The target is a response regulator receiver domain-containing protein from Cytophagales, and the starting design is a helical minibinder of 63 residues. The model cannot place this binder on the target with any confidence, so there is no reliable interface to describe at the outset. All structures and outcomes here are computed predictions, and none comes from an experiment.

Target sequence: MNKNGPVIIIEDDLDDQLLLEVVFQKLGYPNKVVYFLDGQQALDYLNKTEEVPFLILSDINMPKLDGFALRDKIHMDAQLKVKCIPYLFFSTAVSQQMVIDAYSLSVQGFFVKQVSMDELEKSITVIMEYWKRCVAPNNF

Starting binder: SLARQSRVLLRKYQRELPITQGMLRDAERRGGPEGEHDAAEFRDEVGFIQDSIRAINEVLANL

Here is the predicted structure of the unmutated complex.
Amino acid sequence: MNKNGPVIIIEDDLDDQLLLEVVFQKLGYPNKVVYFLDGQQALDYLNKTEEVPFLILSDINMPKLDGFALRDKIHMDAQLKVKCIPYLFFSTAVSQQMVIDAYSLSVQGFFVKQVSMDELEKSITVIMEYWKRCVAPNNF
Amino acid sequence: SLARQSRVLLRKYQRELPITQGMLRDAERRGGPEGEHDAAEFRDEVGFIQDSIRAINEVLANL
Repeated sequence: MNKNGPVIIIEDDLDDQLLLEVVFQKLGYPNKVVYFLDGQQALDYLNKTEEVPFLILSDINMPKLDGFALRDKIHMDAQLKVKCIPYLFFSTAVSQQMVIDAYSLSVQGFFVKQVSMDELEKSITVIMEYWKRCVAPNNF
Repeated sequence: SLARQSRVLLRKYQRELPITQGMLRDAERRGGPEGEHDAAEFRDEVGFIQDSIRAINEVLANL
């Protein structure tokens, strides 16, 4: 985790990506926000980039490489694992079993996509402020 | 660009808003359990579209 690093967003709906960008612009965080349409594009970026991301917000149901599969690949990759990147789910469709499965993979949070822009802004604020206050490897 | 993409989404929501408001009014006129269920869903959607238009306009005003 690098608190000055990019926020990685994986969202297959371009309108939802844009609404998230509107929220991030309004909130004014200095972090770059990088968007991907599927888990495979995000994984390819993570394997090529020299930057350490701040955190990952991922949808679950995505084409090619879904959110559970992407989380597992990052966890199993020794080079990505040592970067200590928080991985959070951000999904519209939620079941009790889905939540249990996500936390069994030790994800750092599971948020339901909000049906209002005000609640979306609040959720993003809570996520960003929480992790900004955590101790990170680059604090030393 | 954020400005260009934001204007495209703004126009989409501006077109969708009156259509969704019409669906809300139709559901309210039908009434009953199904009409009230549909009206609640359309009411939430109208609110989301209106909030989105407001947020997009704020961003565009500051670009």

Each round mutates the running best, which at first is the starting design. Residues belong to the binder unless marked as the target's.

## Round 1: Q5F and F48S

The binder carrying Q5F and F48S is predicted to underperform the running best in binding the target. Helix 1 gains an aromatic ring, while helix 2 trades one for a small hydroxyl group. Neither design docks reliably, so contacts cannot explain the loss or assign it to either mutation.

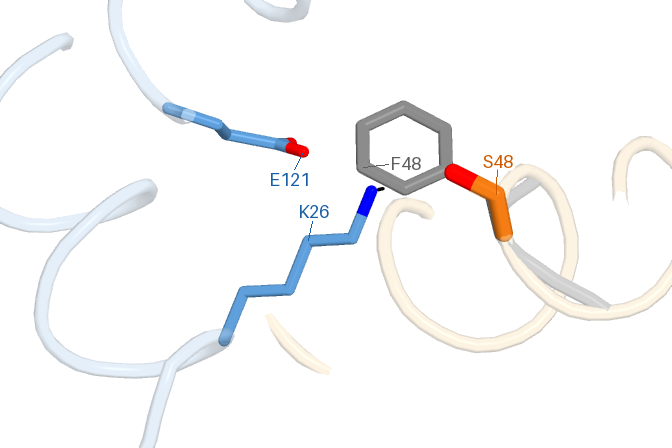
Close-up of F48S with target K26 and E121, showing the old side chain in gray, the new one in orange and target residues in blue. Each close-up shows one of several predicted models, with close polar atoms joined by dashes; the text goes by what most predictions agree on, which may be fewer bonds.

## Round 2: F48L

Once F48L is in the sequence, affinity is expected to be lower. Leucine keeps this helix 2 position hydrophobic but gives up the flat ring. The binder's placement stays uncertain, so no particular contact accounts for the drop.

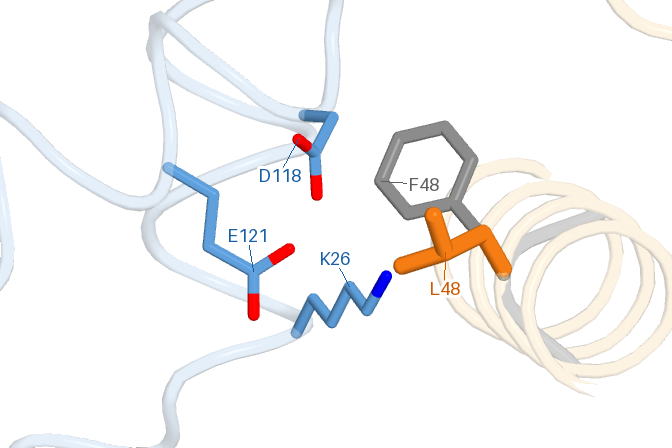
Close-up of F48L with target K26, D118 and E121.

## Round 3: L2F and A55K

The form with L2F and A55K is modelled as gripping the target less tightly. Both side chains grow, adding a ring at the start of helix 1 and a positive charge on helix 2. No dependable binding mode emerges, and the two effects cannot be separated.

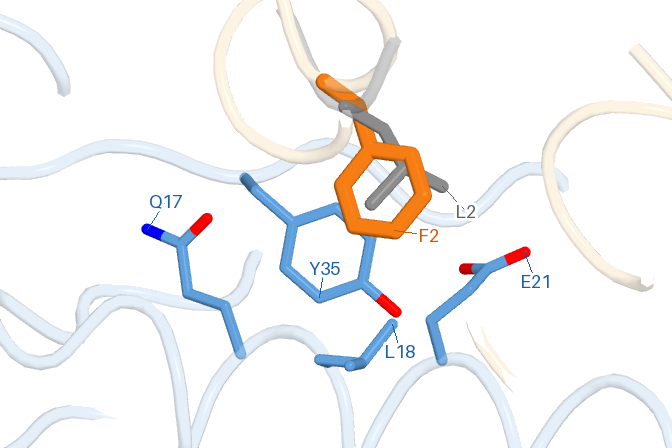
L2F shown with target Q17, L18, E21 and Y35.

## Round 4: F48A and E58D

According to the structural model, F48A with E58D decreases binding. On helix 2, a ring shrinks to a methyl group and an acidic side chain shortens by one carbon. Either could cost reach, but the docking is too uncertain to tell.

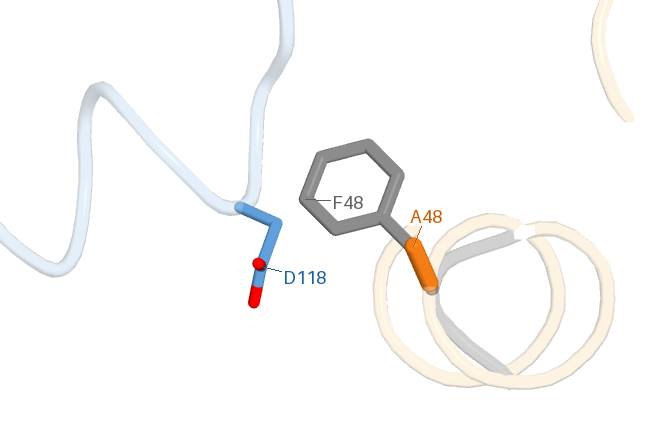
Close-up of F48A with target D118.

## Round 5: L2A

As a result of L2A, predicted affinity decreases. Alanine suits a helix but offers much less hydrophobic surface at the start of helix 1. That surface may matter, although neither design has a trustworthy interface to show it.

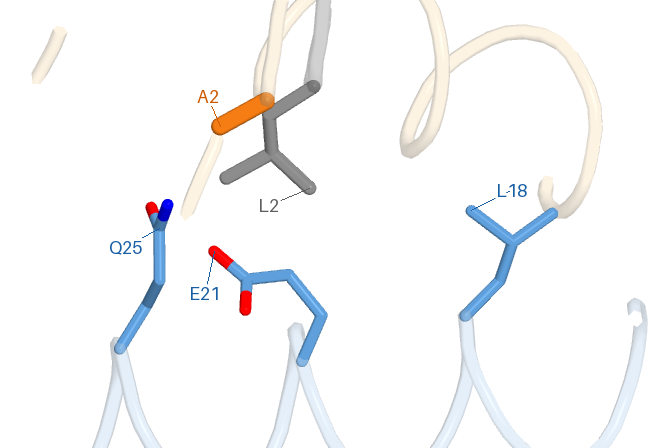
L2A shown with target L18, E21 and Q25.

## Round 6: E58R

With E58R, the binder appears in the model to bind less tightly. The mutation turns a negative charge on helix 2 into a positive one. An electrostatic penalty is plausible, but with the binder still unsettled, no target partner can be named.

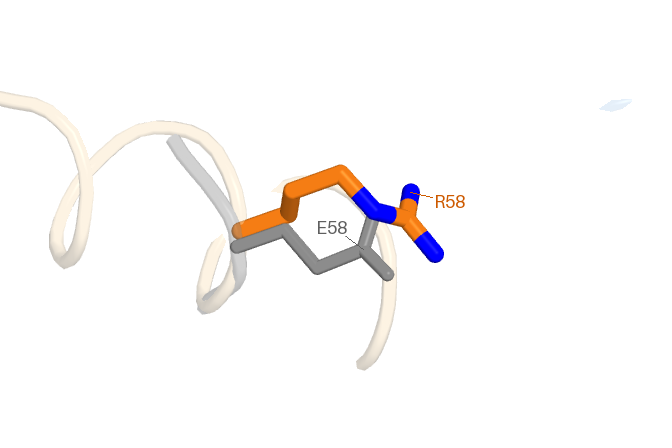
Close-up of E58R, with no target residue near enough to draw.

## Round 7: F48M

The binder carrying F48M falls short of the running best in predicted binding. Methionine is flexible and nonpolar, yet like leucine it does not substitute for phenylalanine on helix 2. Hydrophobicity alone seems insufficient here, though there are no reliable contacts to say why.

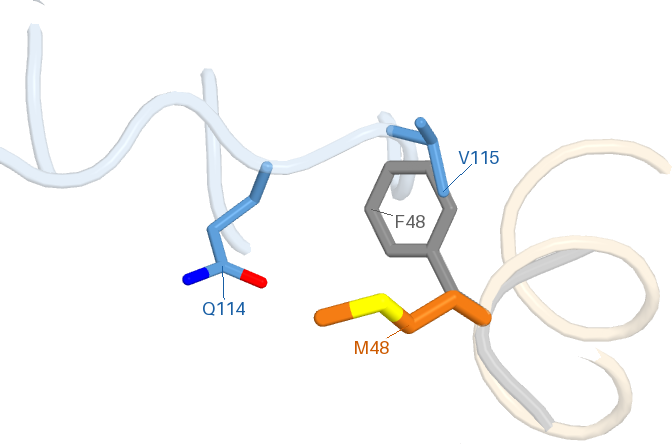
F48M shown with target Q114 and V115.

## Round 8: L9N and Y13F

Once L9N and Y13F are in the sequence, computed affinity is lower. Helix 1 exchanges a leucine for a polar amide less suited to helices, and its tyrosine loses a hydroxyl. The binder again finds no definite position, leaving the cause open.

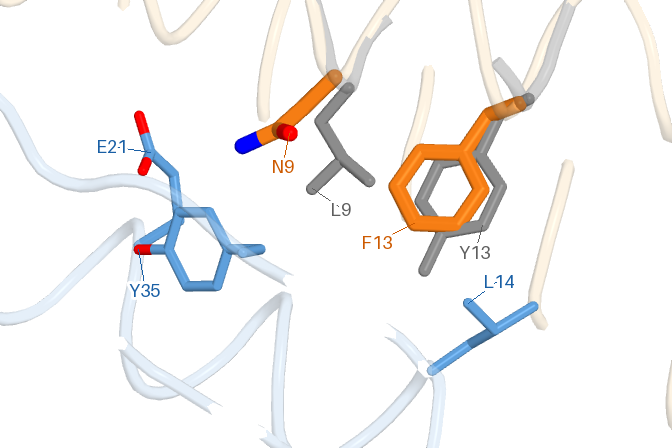
Close-up of L9N and Y13F with target L14, E21 and Y35.

## Round 9: K12Y

The K12Y form is predicted to grip the target less tightly. A flexible, positively charged side chain on helix 1 becomes a neutral aromatic one. Charge or shape could be responsible, and the uncertain placement does not distinguish them.

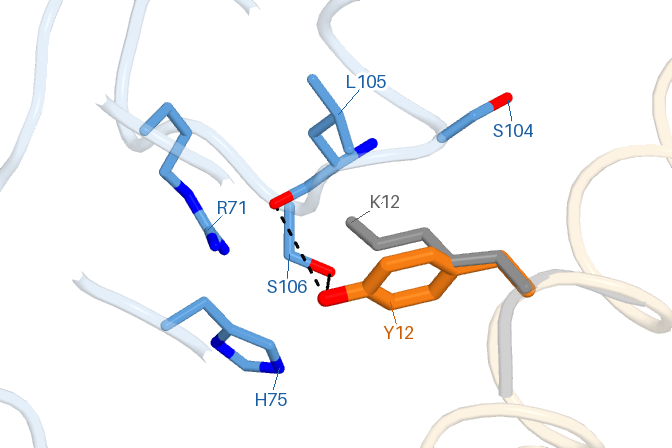
K12Y shown with target R71, H75, S104, L105 and S106.

## Round 10: E45N and F48G

According to the structural model, E45N with F48G weakens binding. Helix 2 loses a charge and a ring, and both replacements tend to destabilize helices. That is only a possible reason, since neither design docks convincingly. The starting design remains the running best.

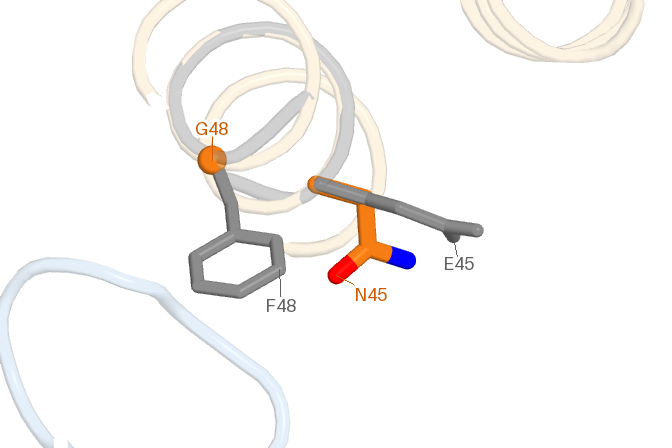
Close-up of F48G and E45N, with no target residue near enough to draw.

## Round 11: S6L and G47L

As a result of S6L and G47L, predicted affinity increases greatly. The binder now takes a well-defined position on the target. On helix 1, L6 replaces a small polar serine and packs against target V22, a natural hydrophobic partner on a target helix. On helix 2, L47 makes no consistent contact with the target.

L6 may supply a missing piece of the interface, while replacing glycine with leucine may stiffen helix 2. Because the mutations arrive together, neither can take the credit alone. Both are carried forward in the new running best.

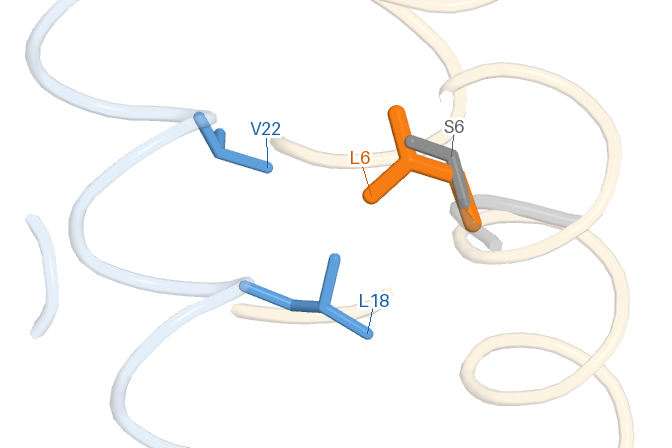
Close-up of S6L with target L18 and V22.

## Round 12: S52R

With S52R, the binder appears in the model to bind more tightly. S52 on helix 2 only grazes target L19 and M117, whereas R52 packs against both. Arginine has a long aliphatic stem beneath its charged tip, so the gain probably comes from reaching a nonpolar surface that serine is too short to cover.

F48 loses its packing against target L19 in this variant, but the overall change is favorable. S52R joins the running best.

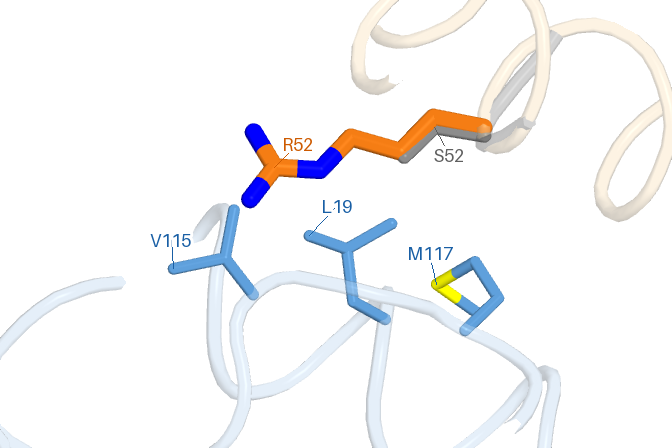
S52R shown with target L19, V115 and M117.

## Round 13: L6W and D51T

The binder carrying L6W and D51T is predicted to underperform the running best by a wide margin. Before the change, L6 on helix 1 rests against target L18 and V22, while D51 on helix 2 packs against target M117 and hydrogen bonds to its backbone. Afterwards, the binder no longer docks reliably. Tryptophan may be too bulky for the leucine's place, or threonine may fail to keep the hydrogen bond. This pair cannot separate those explanations, and neither mutation is kept.

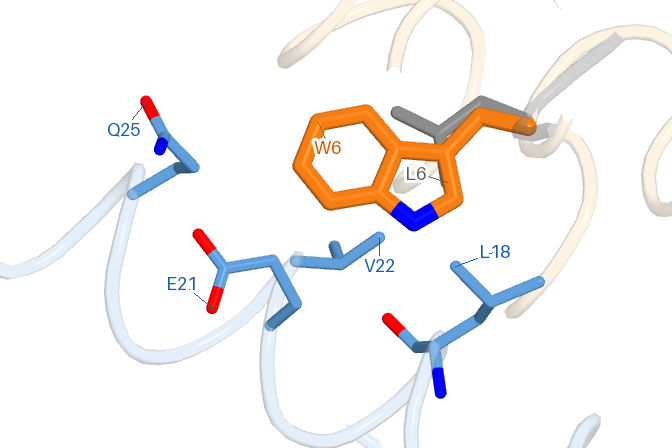
Close-up of L6W with target L18, E21, V22 and Q25.

## Round 14: D51T

Once D51T alone is in the sequence, affinity is expected to be much lower. The defined binding mode disappears even with L6 intact. D51T is therefore enough to cause a large loss, and the effect of L6W remains unknown.

D51 lies close to the like-charged target D118, so removing its charge might look helpful. The result suggests that its hydrogen bond and packing with target M117 are worth more than that repulsion costs. D51 stays.

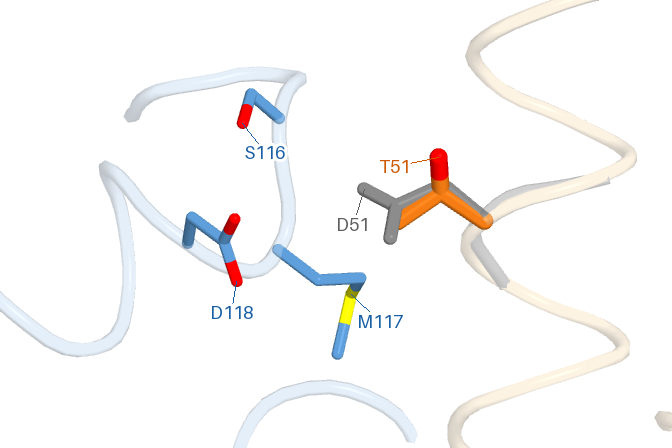
D51T shown with target S116, M117 and D118.

## Round 15: D51P

The D51P form is modelled as gripping the target far less tightly. The binder can still be placed, but P51 only brushes target M117, and the hydrogen bond is gone. Proline has no polar side chain group to replace the carboxylate and may also distort helix 2. R52 gains a hydrogen bond to the backbone of target V115, which apparently does not compensate, and the mutation is dropped.

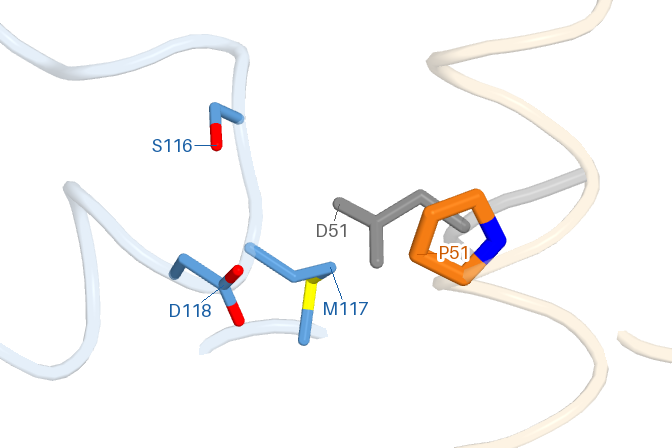
Close-up of D51P with target S116, M117 and D118.

## Round 16: V59I

According to the structural model, V59I sharply decreases binding. V59, near the end of helix 2, sits against target V22 and Q25, and with isoleucine there the binder's placement becomes uncertain. Both side chains are hydrophobic and beta-branched, differing by a single carbon, so the likely explanation is a snug site with little room to spare. V59 is retained.

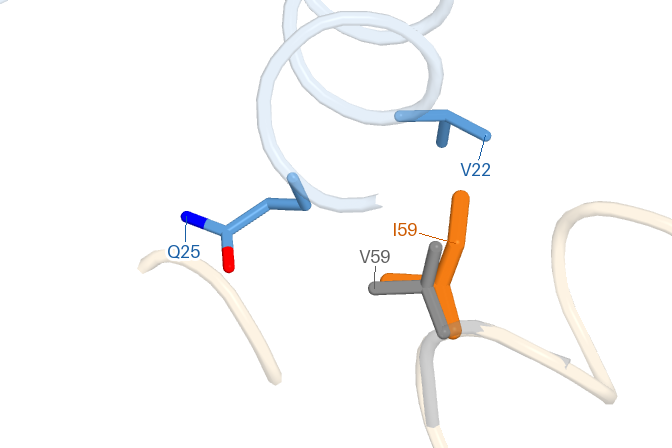
V59I shown with target V22 and Q25.

## Round 17: F48I

As a result of F48I, predicted affinity increases. F48 on helix 2 lies against the target loop residues V115 and S116, while I48 keeps only the contact with target V115. The contacts alone do not explain the gain, though isoleucine's compact, branched shape may fit the loop better.

Leucine and methionine both fare worse than phenylalanine in the starting design, which lacks a settled interface. The benefit may therefore depend on isoleucine's particular shape, on the mutations added since, or on both. F48I enters the running best.

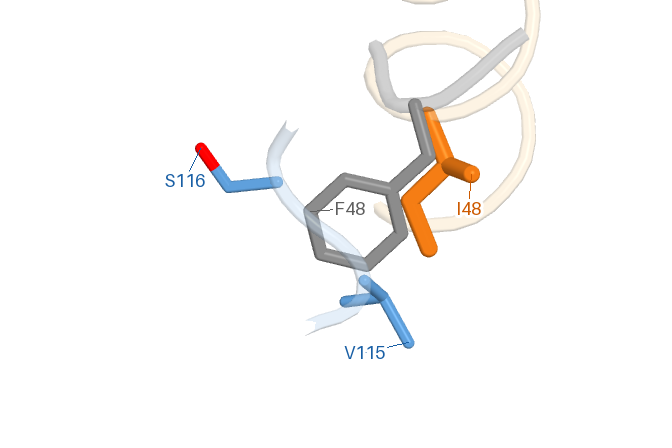
Close-up of F48I with target V115 and S116.

## Round 18: D51V

With D51V, the binder appears in the model to bind far less tightly. The hydrogen bond and packing between D51 and target M117 are lost, and V51 makes no lasting target contact. Threonine, proline and valine all remove the charge near target D118, yet all bring large losses, which points to a specific need for aspartate's interaction with the backbone. The running best is unchanged.

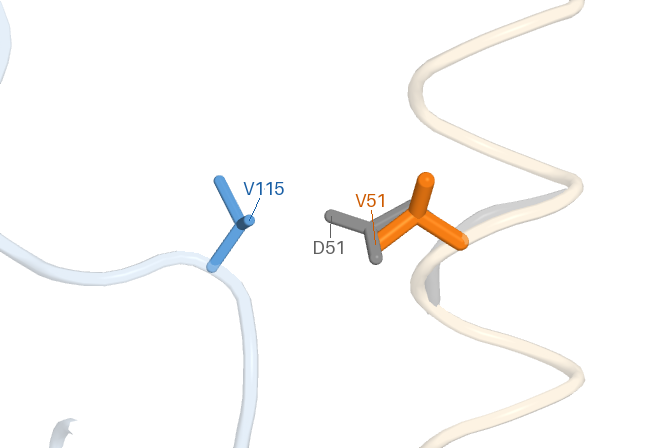
D51V shown with target V115.

## The final design and its interface

The best design overall comes from round 17. It carries S6L, G47L, F48I and S52R, docks with confidence and is predicted to bind far better than the start.

Final binder: SLARQLRVLLRKYQRELPITQGMLRDAERRGGPEGEHDAAEFRDEVLIIQDRIRAINEVLANL

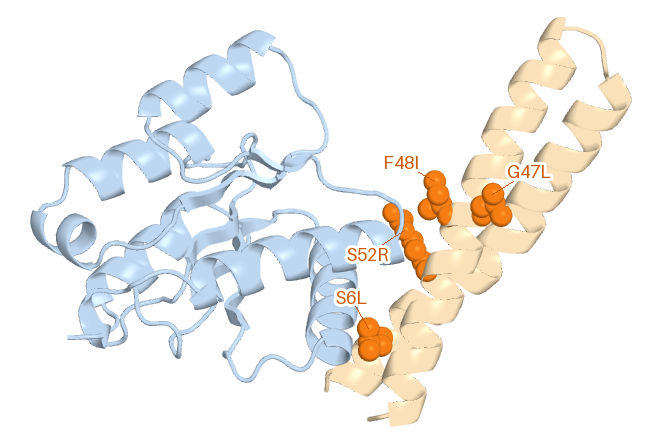
The whole final complex, with the target in pale blue, the binder in pale orange and the side chains that differ from the start as orange spheres.

The predictions favor a binder that covers the target's hydrophobic patch of L18, L19, V22 and M117 with both helices. On helix 1, leucines suit this surface: L6 meets target L18 and V22, L9 meets target D15, L18 and L19, and L2 lies against target E21 and Q25. Q5 adds packing against target L18.

On helix 2, the favored side chains are a branched isoleucine at 48 against target V115, a long arginine at 52 across target L19 and M117, and a compact valine at 59 against target V22 and Q25. The small A55 also contacts target M117. L47 has no steady partner and may support the helix, though it is tested only alongside L6.

Polar contacts complete the interface. The best supported is the hydrogen bond from D51 to the backbone of target M117. Salt bridges join K12 to target D15, E58 to target K26 and R54 to target D118, although R54 also sits near the like-charged target K26. In hindsight, the first two bridges fit the losses with K12Y and E58R.

The predictions argue against replacing D51 to relieve its charge repulsion, enlarging V59, trimming L2 to alanine or giving up the charges at 12 and 58. They favor closely fitted nonpolar packing, an aspartate at the target's backbone and complementary charges around the edge.